The starting design was a 124-residue nanobody (VHH), modelled against immunity protein 8 of a bacterial polymorphic toxin system.

Target sequence: MNAELKRVHSPDIYNLKSYHPECSDSFCFLLQAMIGPAGEDGEESFDIEICTPKWIESHLEINDVLIGVHYLIVREYSYQKIIHSIEKFLLGCSGASWGEVAKKVSKLGFWEFEAHKDVGP

Starting design: QVQLQESGGGLVQPGGSLRLSCAASGFNVNRRAMSWVRQAPGEGREWVSGINADGGRKDYADSVKGRFTIARDNVKNTLYLLMDSLKSDDTAVYYCAKSYGFTIPRNAGVYDSWGQGTQVTVSS

Backbone model:
Amino acid sequence: MNAELKRVHSPDIYNLKSYHPECSDSFCFLLQAMIGPAGEDGEESFDIEICTPKWIESHLEINDVLIGVHYLIVREYSYQKIIHSIEKFLLGCSGASWGEVAKKVSKLGFWEFEAHKDVGP
Amino acid sequence: QVQLQESGGGLVQPGGSLRLSCAASGFNVNRRAMSWVRQAPGEGREWVSGINADGGRKDYADSVKGRFTIARDNVKNTLYLLMDSLKSDDTAVYYCAKSYGFTIPRNAGVYDSWGQGTQVTVSS
């Protein structure tokens, strides 16, 4: 069983294909990668923060620490580079079941089912 | 040290309004995504509303859309939840939560700091 990128969308960016950031080298937005079994119906959400180094630096205080999981770091916005980078990562995400595949995919993006919903104090 | 302290809860009649506040220290509220999460007695936690670090997106659970408004004051370093048209189903402890990321996580599993909570009780 192999992972397949079914589609992408962002609650922050109306149209990812036509997006032009105000600052070409400073932005951060949420990308929701919809990924499922290759050649089968079904998809699940894997959340990835698409950020530039300049954005991170301007939002990271001198004494602050960022735990940098599920980031795709880019120097500029390119829809095609983002898609190709995700698809390249997915080439290594295979297994006997969707659960096994999804665990591997979850190294790239926050899997919607990883935390089982109830987390906190 | 990051600290979050909620206030502004209380007892209110159905249809009433409250403003919750979350005073933050140890970080600036515009550096991370922030959310309000609530927990009713005997229930799991429910994400209510969130705001991105840059303030560019605010989002709400379907159960509160049109009634609740999230807001932020970067000078006072405070997050707000303005609650209008309150219903008995809104009775819960309301928590302020800091994400480790910059954009709103819809799932509650990615918060690294929580306040102590403030009780909101809506009674007829």

All structures and effects on binding were computational predictions, not measurements. Numbering is sequential along each chain and follows no antibody scheme.

The binder's CDR3 lay across the target's strands, with F102 among target residues C28, C51, W55, H59, L66 and Y71, and T103 hydrogen-bonded to target E49. In CDR1, R31 and R32 formed salt bridges with target E61 and D64. In CDR2, N52 and R57 engaged target D12, while D54 rested against target W55. Framework residues met the target's C-terminal tail.

## Candidate 1

R31K/G101S/N107R made the nanobody a better predicted binder than the starting design. R107 kept the contact with target F110, reached E112 and formed a salt bridge with D47, plausibly suiting this acidic patch. K31 still lay against target H59 and E61 but lost the salt bridge, and S101 changed little. All three were carried forward, their separate contributions unresolved.

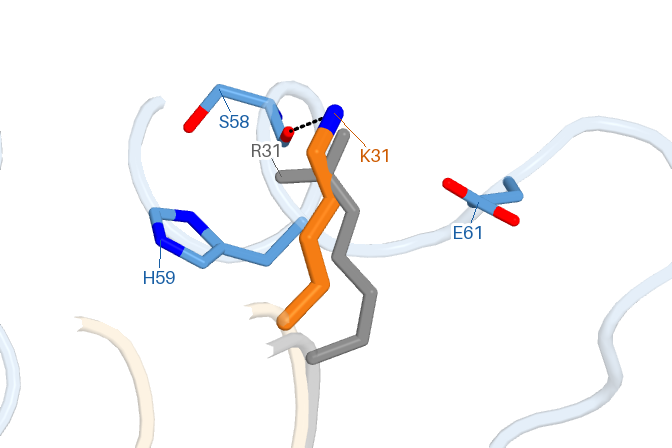
R31K beside target S58, H59 and E61, with the old side chain gray, the new one orange and target residues blue. In every panel, a dashed line is a polar contact in that particular model; the text goes by what most predictions agree on, which may be fewer bonds.

## Candidate 2

M34V/D54G/G109E left the modelled hold looser than in the best design so far. Glycine removed binder D54's hydrogen bond to target H59 and its contact with W55, a possible cause. Binder E109 gained contact with target F110, while position 34 stayed off the interface.

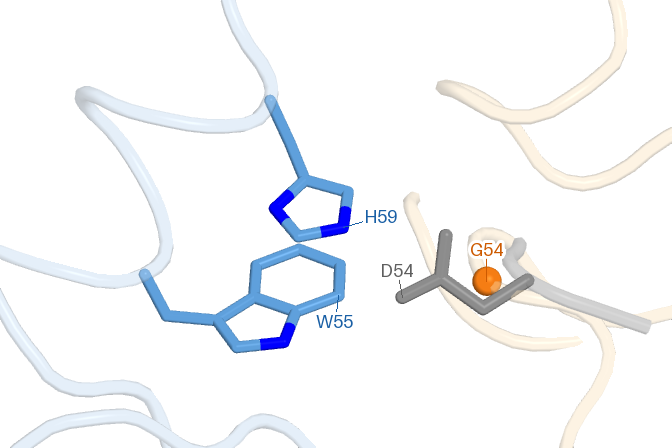
D54G beside target W55 and H59.

## Candidate 3

R57Y was predicted to render the binder less potent than the best design so far. Tyrosine lay against target P11 and D12 and hydrogen-bonded to the P11 backbone, but the salt bridge from position 57 to D12 disappeared. Binder R106 paired with D12 instead, apparently without compensating, and binder F102 lost its backbone hydrogen bond to target E49.

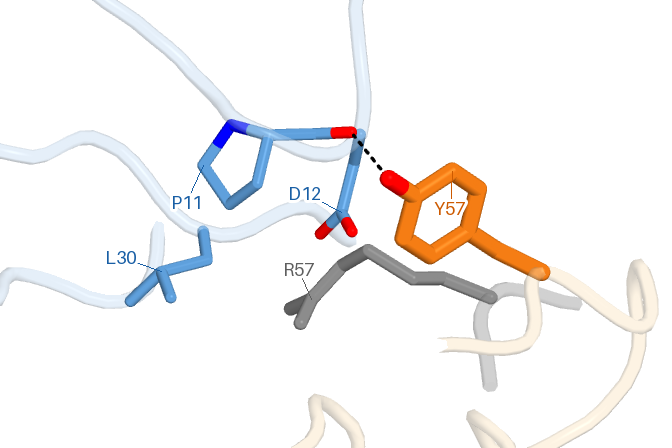
R57Y beside target P11, D12 and L30.

## Candidate 4

Computed scoring placed N28S/D54G/Y111F below the best design so far. S28 gained a hydrogen bond to target E61, but position 54 again lost target W55 and H59, and position 111 lost a faint contact with target V119. The recurrence cast suspicion on D54G without isolating it.

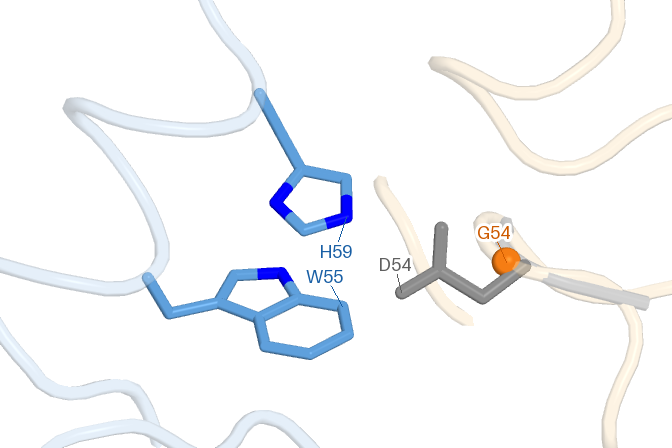
D54G with target W55 and H59.

## Candidate 5

R32D/R57H/F102I made the nanobody a far poorer predicted binder than the best design so far. It could not be placed reliably, so its new contacts were unknown. The substitutions removed the arginines paired with target D64 and D12, along with the central aromatic ring, and any of these losses could have mattered.

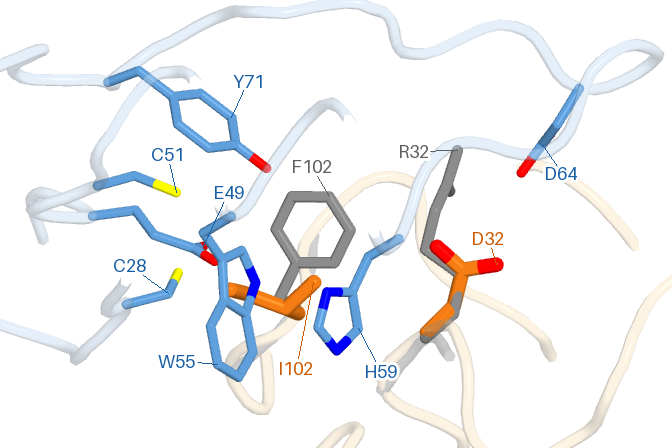
F102I and R32D laid onto the earlier design's pose, near target C28, E49, W55, H59, D64 and Y71.

## Candidate 6

N28T/Y100R/A108L left the predicted hold about as it was in the best design so far. T28 gained hydrogen bonds to target E61. Meanwhile, R100 traded tyrosine's packing against target I67 for glancing contacts, and position 108 lost a backbone hydrogen bond to target H116. Gains and losses may have cancelled, and the substitutions were not kept.

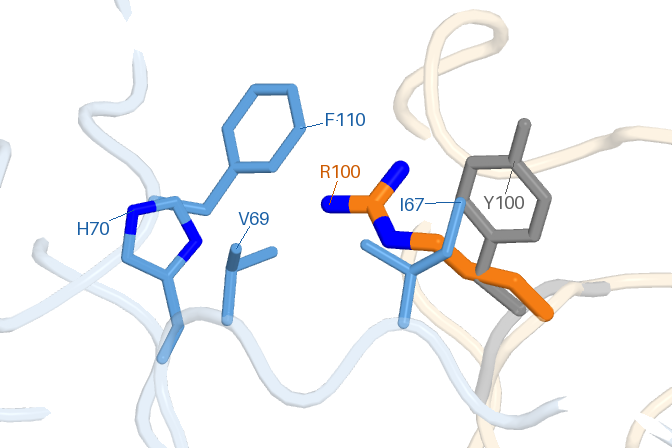
Y100R beside target I67, V69, H70 and F110.

## Candidate 7

R57I/T103N/R106K was predicted to render the binder far less potent than the best design so far, and no dependable binding mode emerged. Previously, T103 had fitted against target C28 and F29 while hydrogen-bonding to E49, a dual role that asparagine may fill poorly. Isoleucine also could not reproduce R57's salt bridge to target D12.

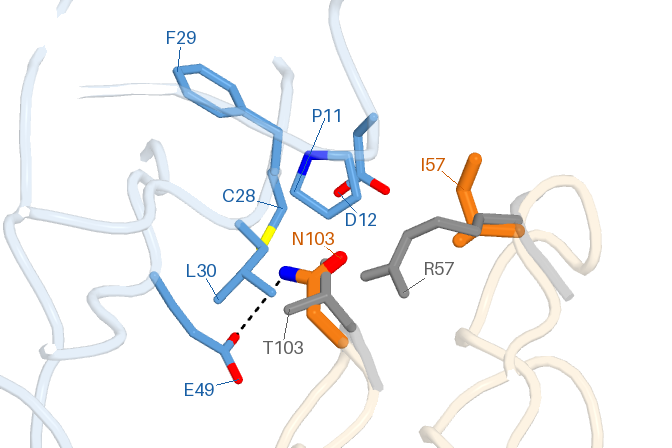
T103N and R57I with target P11, D12, C28, F29, L30 and E49.

## Candidate 8

In the predictions, K31R/K98N/Y100V fell below the best design so far. N98 lost the salt bridge to target D64, and R31 retained only target H59. V100 gave up packing against target I67 but made a backbone hydrogen bond to Y71. The binder also shifted, losing CDR2 hydrogen bonds, which obscured the cause.

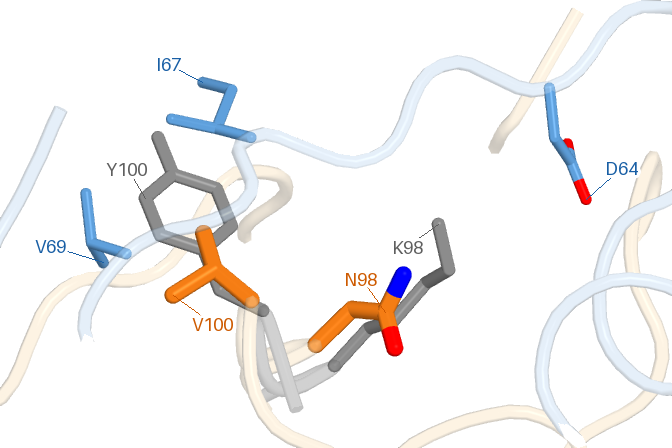
Y100V and K98N beside target D64, I67 and V69.

## Candidate 9

R106G gave a predicted binder roughly equivalent to the best design so far. The arginine had only grazed target Q32, so it probably contributed little, and glycine made no lasting contact. Hydrogen bonds from binder N52 and D54 to target D12 and H59 also vanished without evident cost. The substitution was not kept.

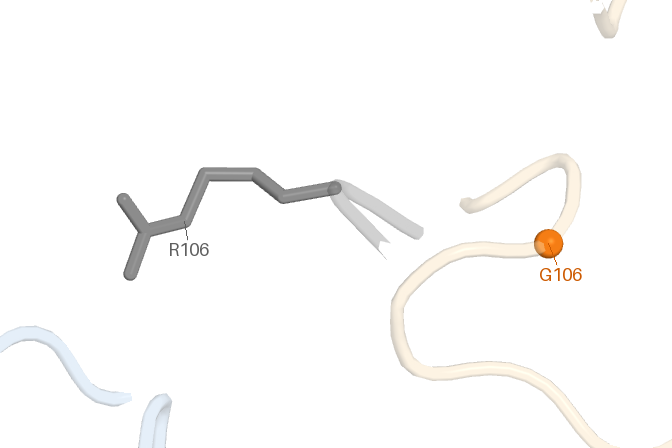
R106G, with the old binder laid onto the new pose and no target residue close enough to draw.

## Candidate 10

N28S/S101G/P105I left the modelled hold tighter than in the best design so far. Where proline had only skimmed the surface, I105 settled against target L30, E49 and F110, and S28 formed hydrogen bonds to target E61. Either the added hydrophobic contact or the polar bonds could have helped, while position 101 remained marginal. All three were carried forward.

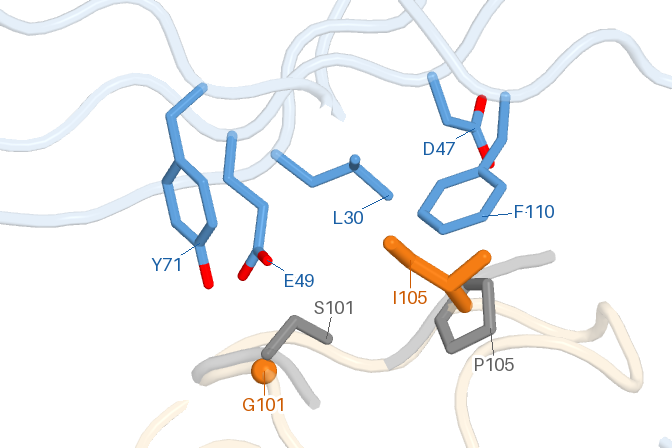
P105I and S101G beside target L30, D47, E49, Y71 and F110.

## Candidate 11

G109E was predicted to leave the binder about as potent as the best design so far. Glycine had made no stable contact, and glutamate came close to target E114. The like charges brought no clear penalty, perhaps because the side chains could move apart. The substitution was not retained.

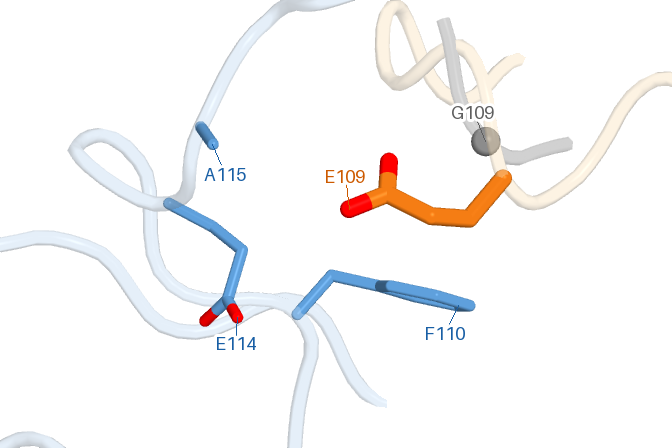
G109E near target F110, E114 and A115.

## Candidate 12

Computed scoring placed G101K above the best design so far. Glycine, like serine earlier, had scarcely reached target E49 and Y71. Lysine lay along both, formed a salt bridge with E49 and hydrogen-bonded to the target V69 backbone. Its length and charge apparently outweighed binder I105's lost contacts with target E49 and F110. It was carried forward.

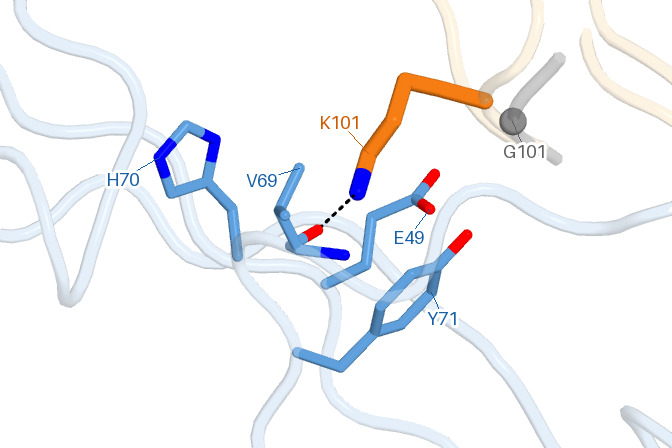
G101K beside target E49, V69, H70 and Y71.

## Candidate 13

F27I/K31E/F102Y made the nanobody a far poorer predicted binder than the best design so far. E31 lost contact with target S58 and E61, possibly through repulsion from the latter. Y102 kept phenylalanine's neighbours and added a hydrogen bond to the target H59 backbone, while I27 remained peripheral. The pose shifted, and no single substitution could be blamed.

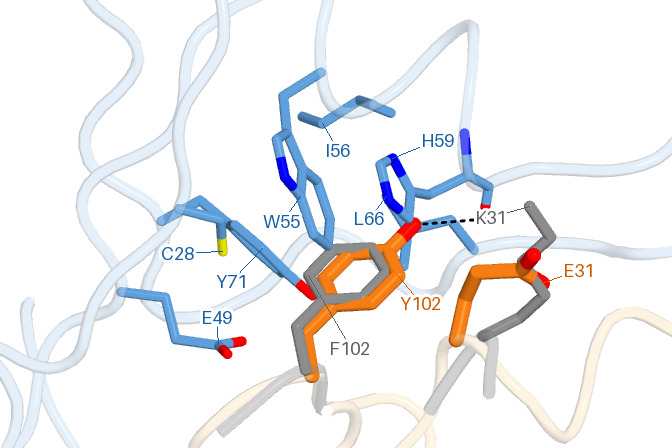
F102Y and K31E with target C28, E49, W55, I56, H59, L66 and Y71.

## Candidate 14

K101G/R107F/A108L left the predicted hold far looser than in the best design so far. Removing K101 undid its favourable interactions with target E49, V69 and Y71. F107 still met target F110 but lost arginine's hydrogen bond to the E112 backbone, which may have added to the damage. Position 108 made only slight contact either way.

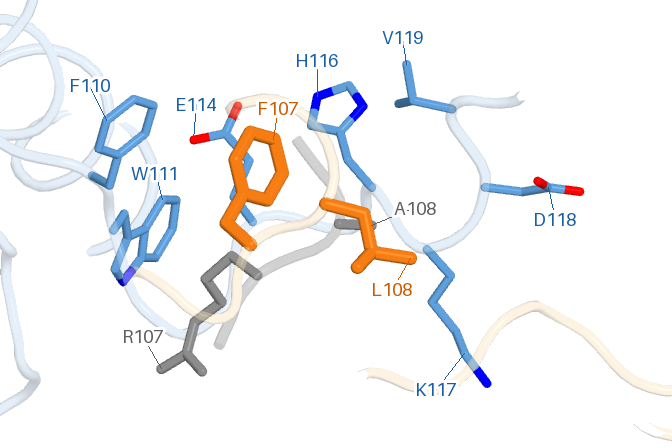
R107F and A108L near target F110, W111, E114, D118 and V119.

## Candidate 15

In the predictions, A53G/D54G/R57P ranked below the best design so far. The glycines retained only faint contact with target W55 and H59, and proline touched target D12 without a salt bridge. Weakened CDR2 contacts probably explained the decline, despite new framework contacts with the target's tail.

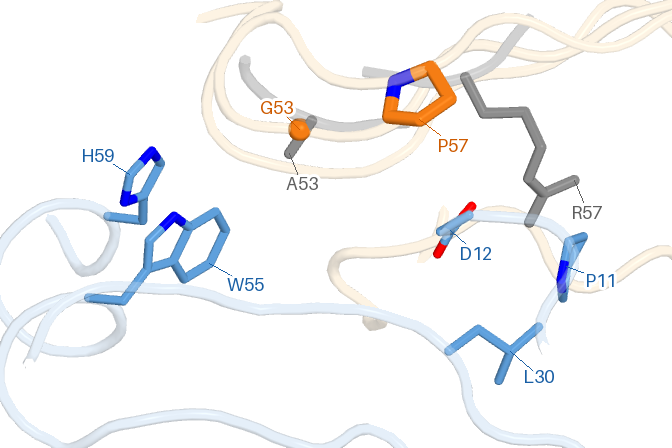
R57P and A53G beside target P11, D12, L30, W55 and H59.

## Final design

Candidate 12 was the overall best, carrying N28S/R31K/G101K/P105I/N107R. Its predicted binding was far better than that of the starting design, and its interface was modelled with confidence.

Final sequence: QVQLQESGGGLVQPGGSLRLSCAASGFSVNKRAMSWVRQAPGEGREWVSGINADGGRKDYADSVKGRFTIARDNVKNTLYLLMDSLKSDDTAVYYCAKSYKFTIIRRAGVYDSWGQGTQVTVSS

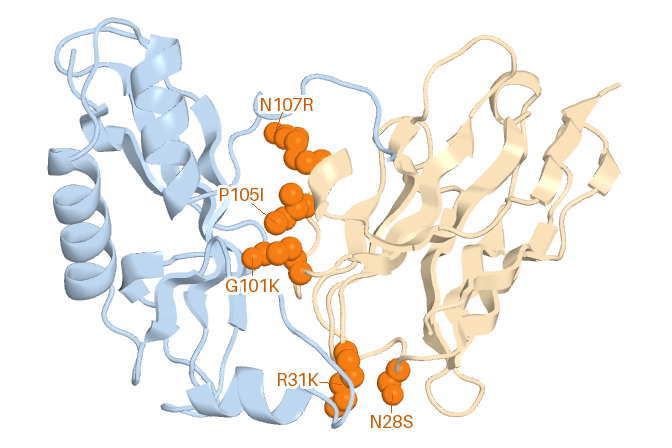
The final complex, with the target pale blue, the binder pale orange and side chains that differ from the start as orange spheres.

## What the target wants

The predictions favoured a CDR3 combining positive charge with hydrophobic packing. The clearest evidence was for lysine at binder position 101, long enough to pair with target E49. Beside it, F102 filled a largely hydrophobic site and T103 hydrogen-bonded to the same glutamate. Aliphatic I105 against target L30 and R107 against target F110 and E112 belonged to improved designs, though none of these four positions was tested alone.

Around that core, the predictions favoured binder R57 opposite target D12, where tyrosine was a poorer match. The best design also offered small, polar S28 and basic K31 and R32 to the target's E61 and D64 region, with binder D54 against target H59 and binder Y100 against target I67.

The changes to avoid were removal of the charges at binder positions 57 and 101 and, on the weaker evidence of combined substitutions, acidic residues at 31 or 32, glycine at 54, and replacement of F102 or T103. Positions 106 and 109 tolerated the single substitutions tried, with no predicted gain.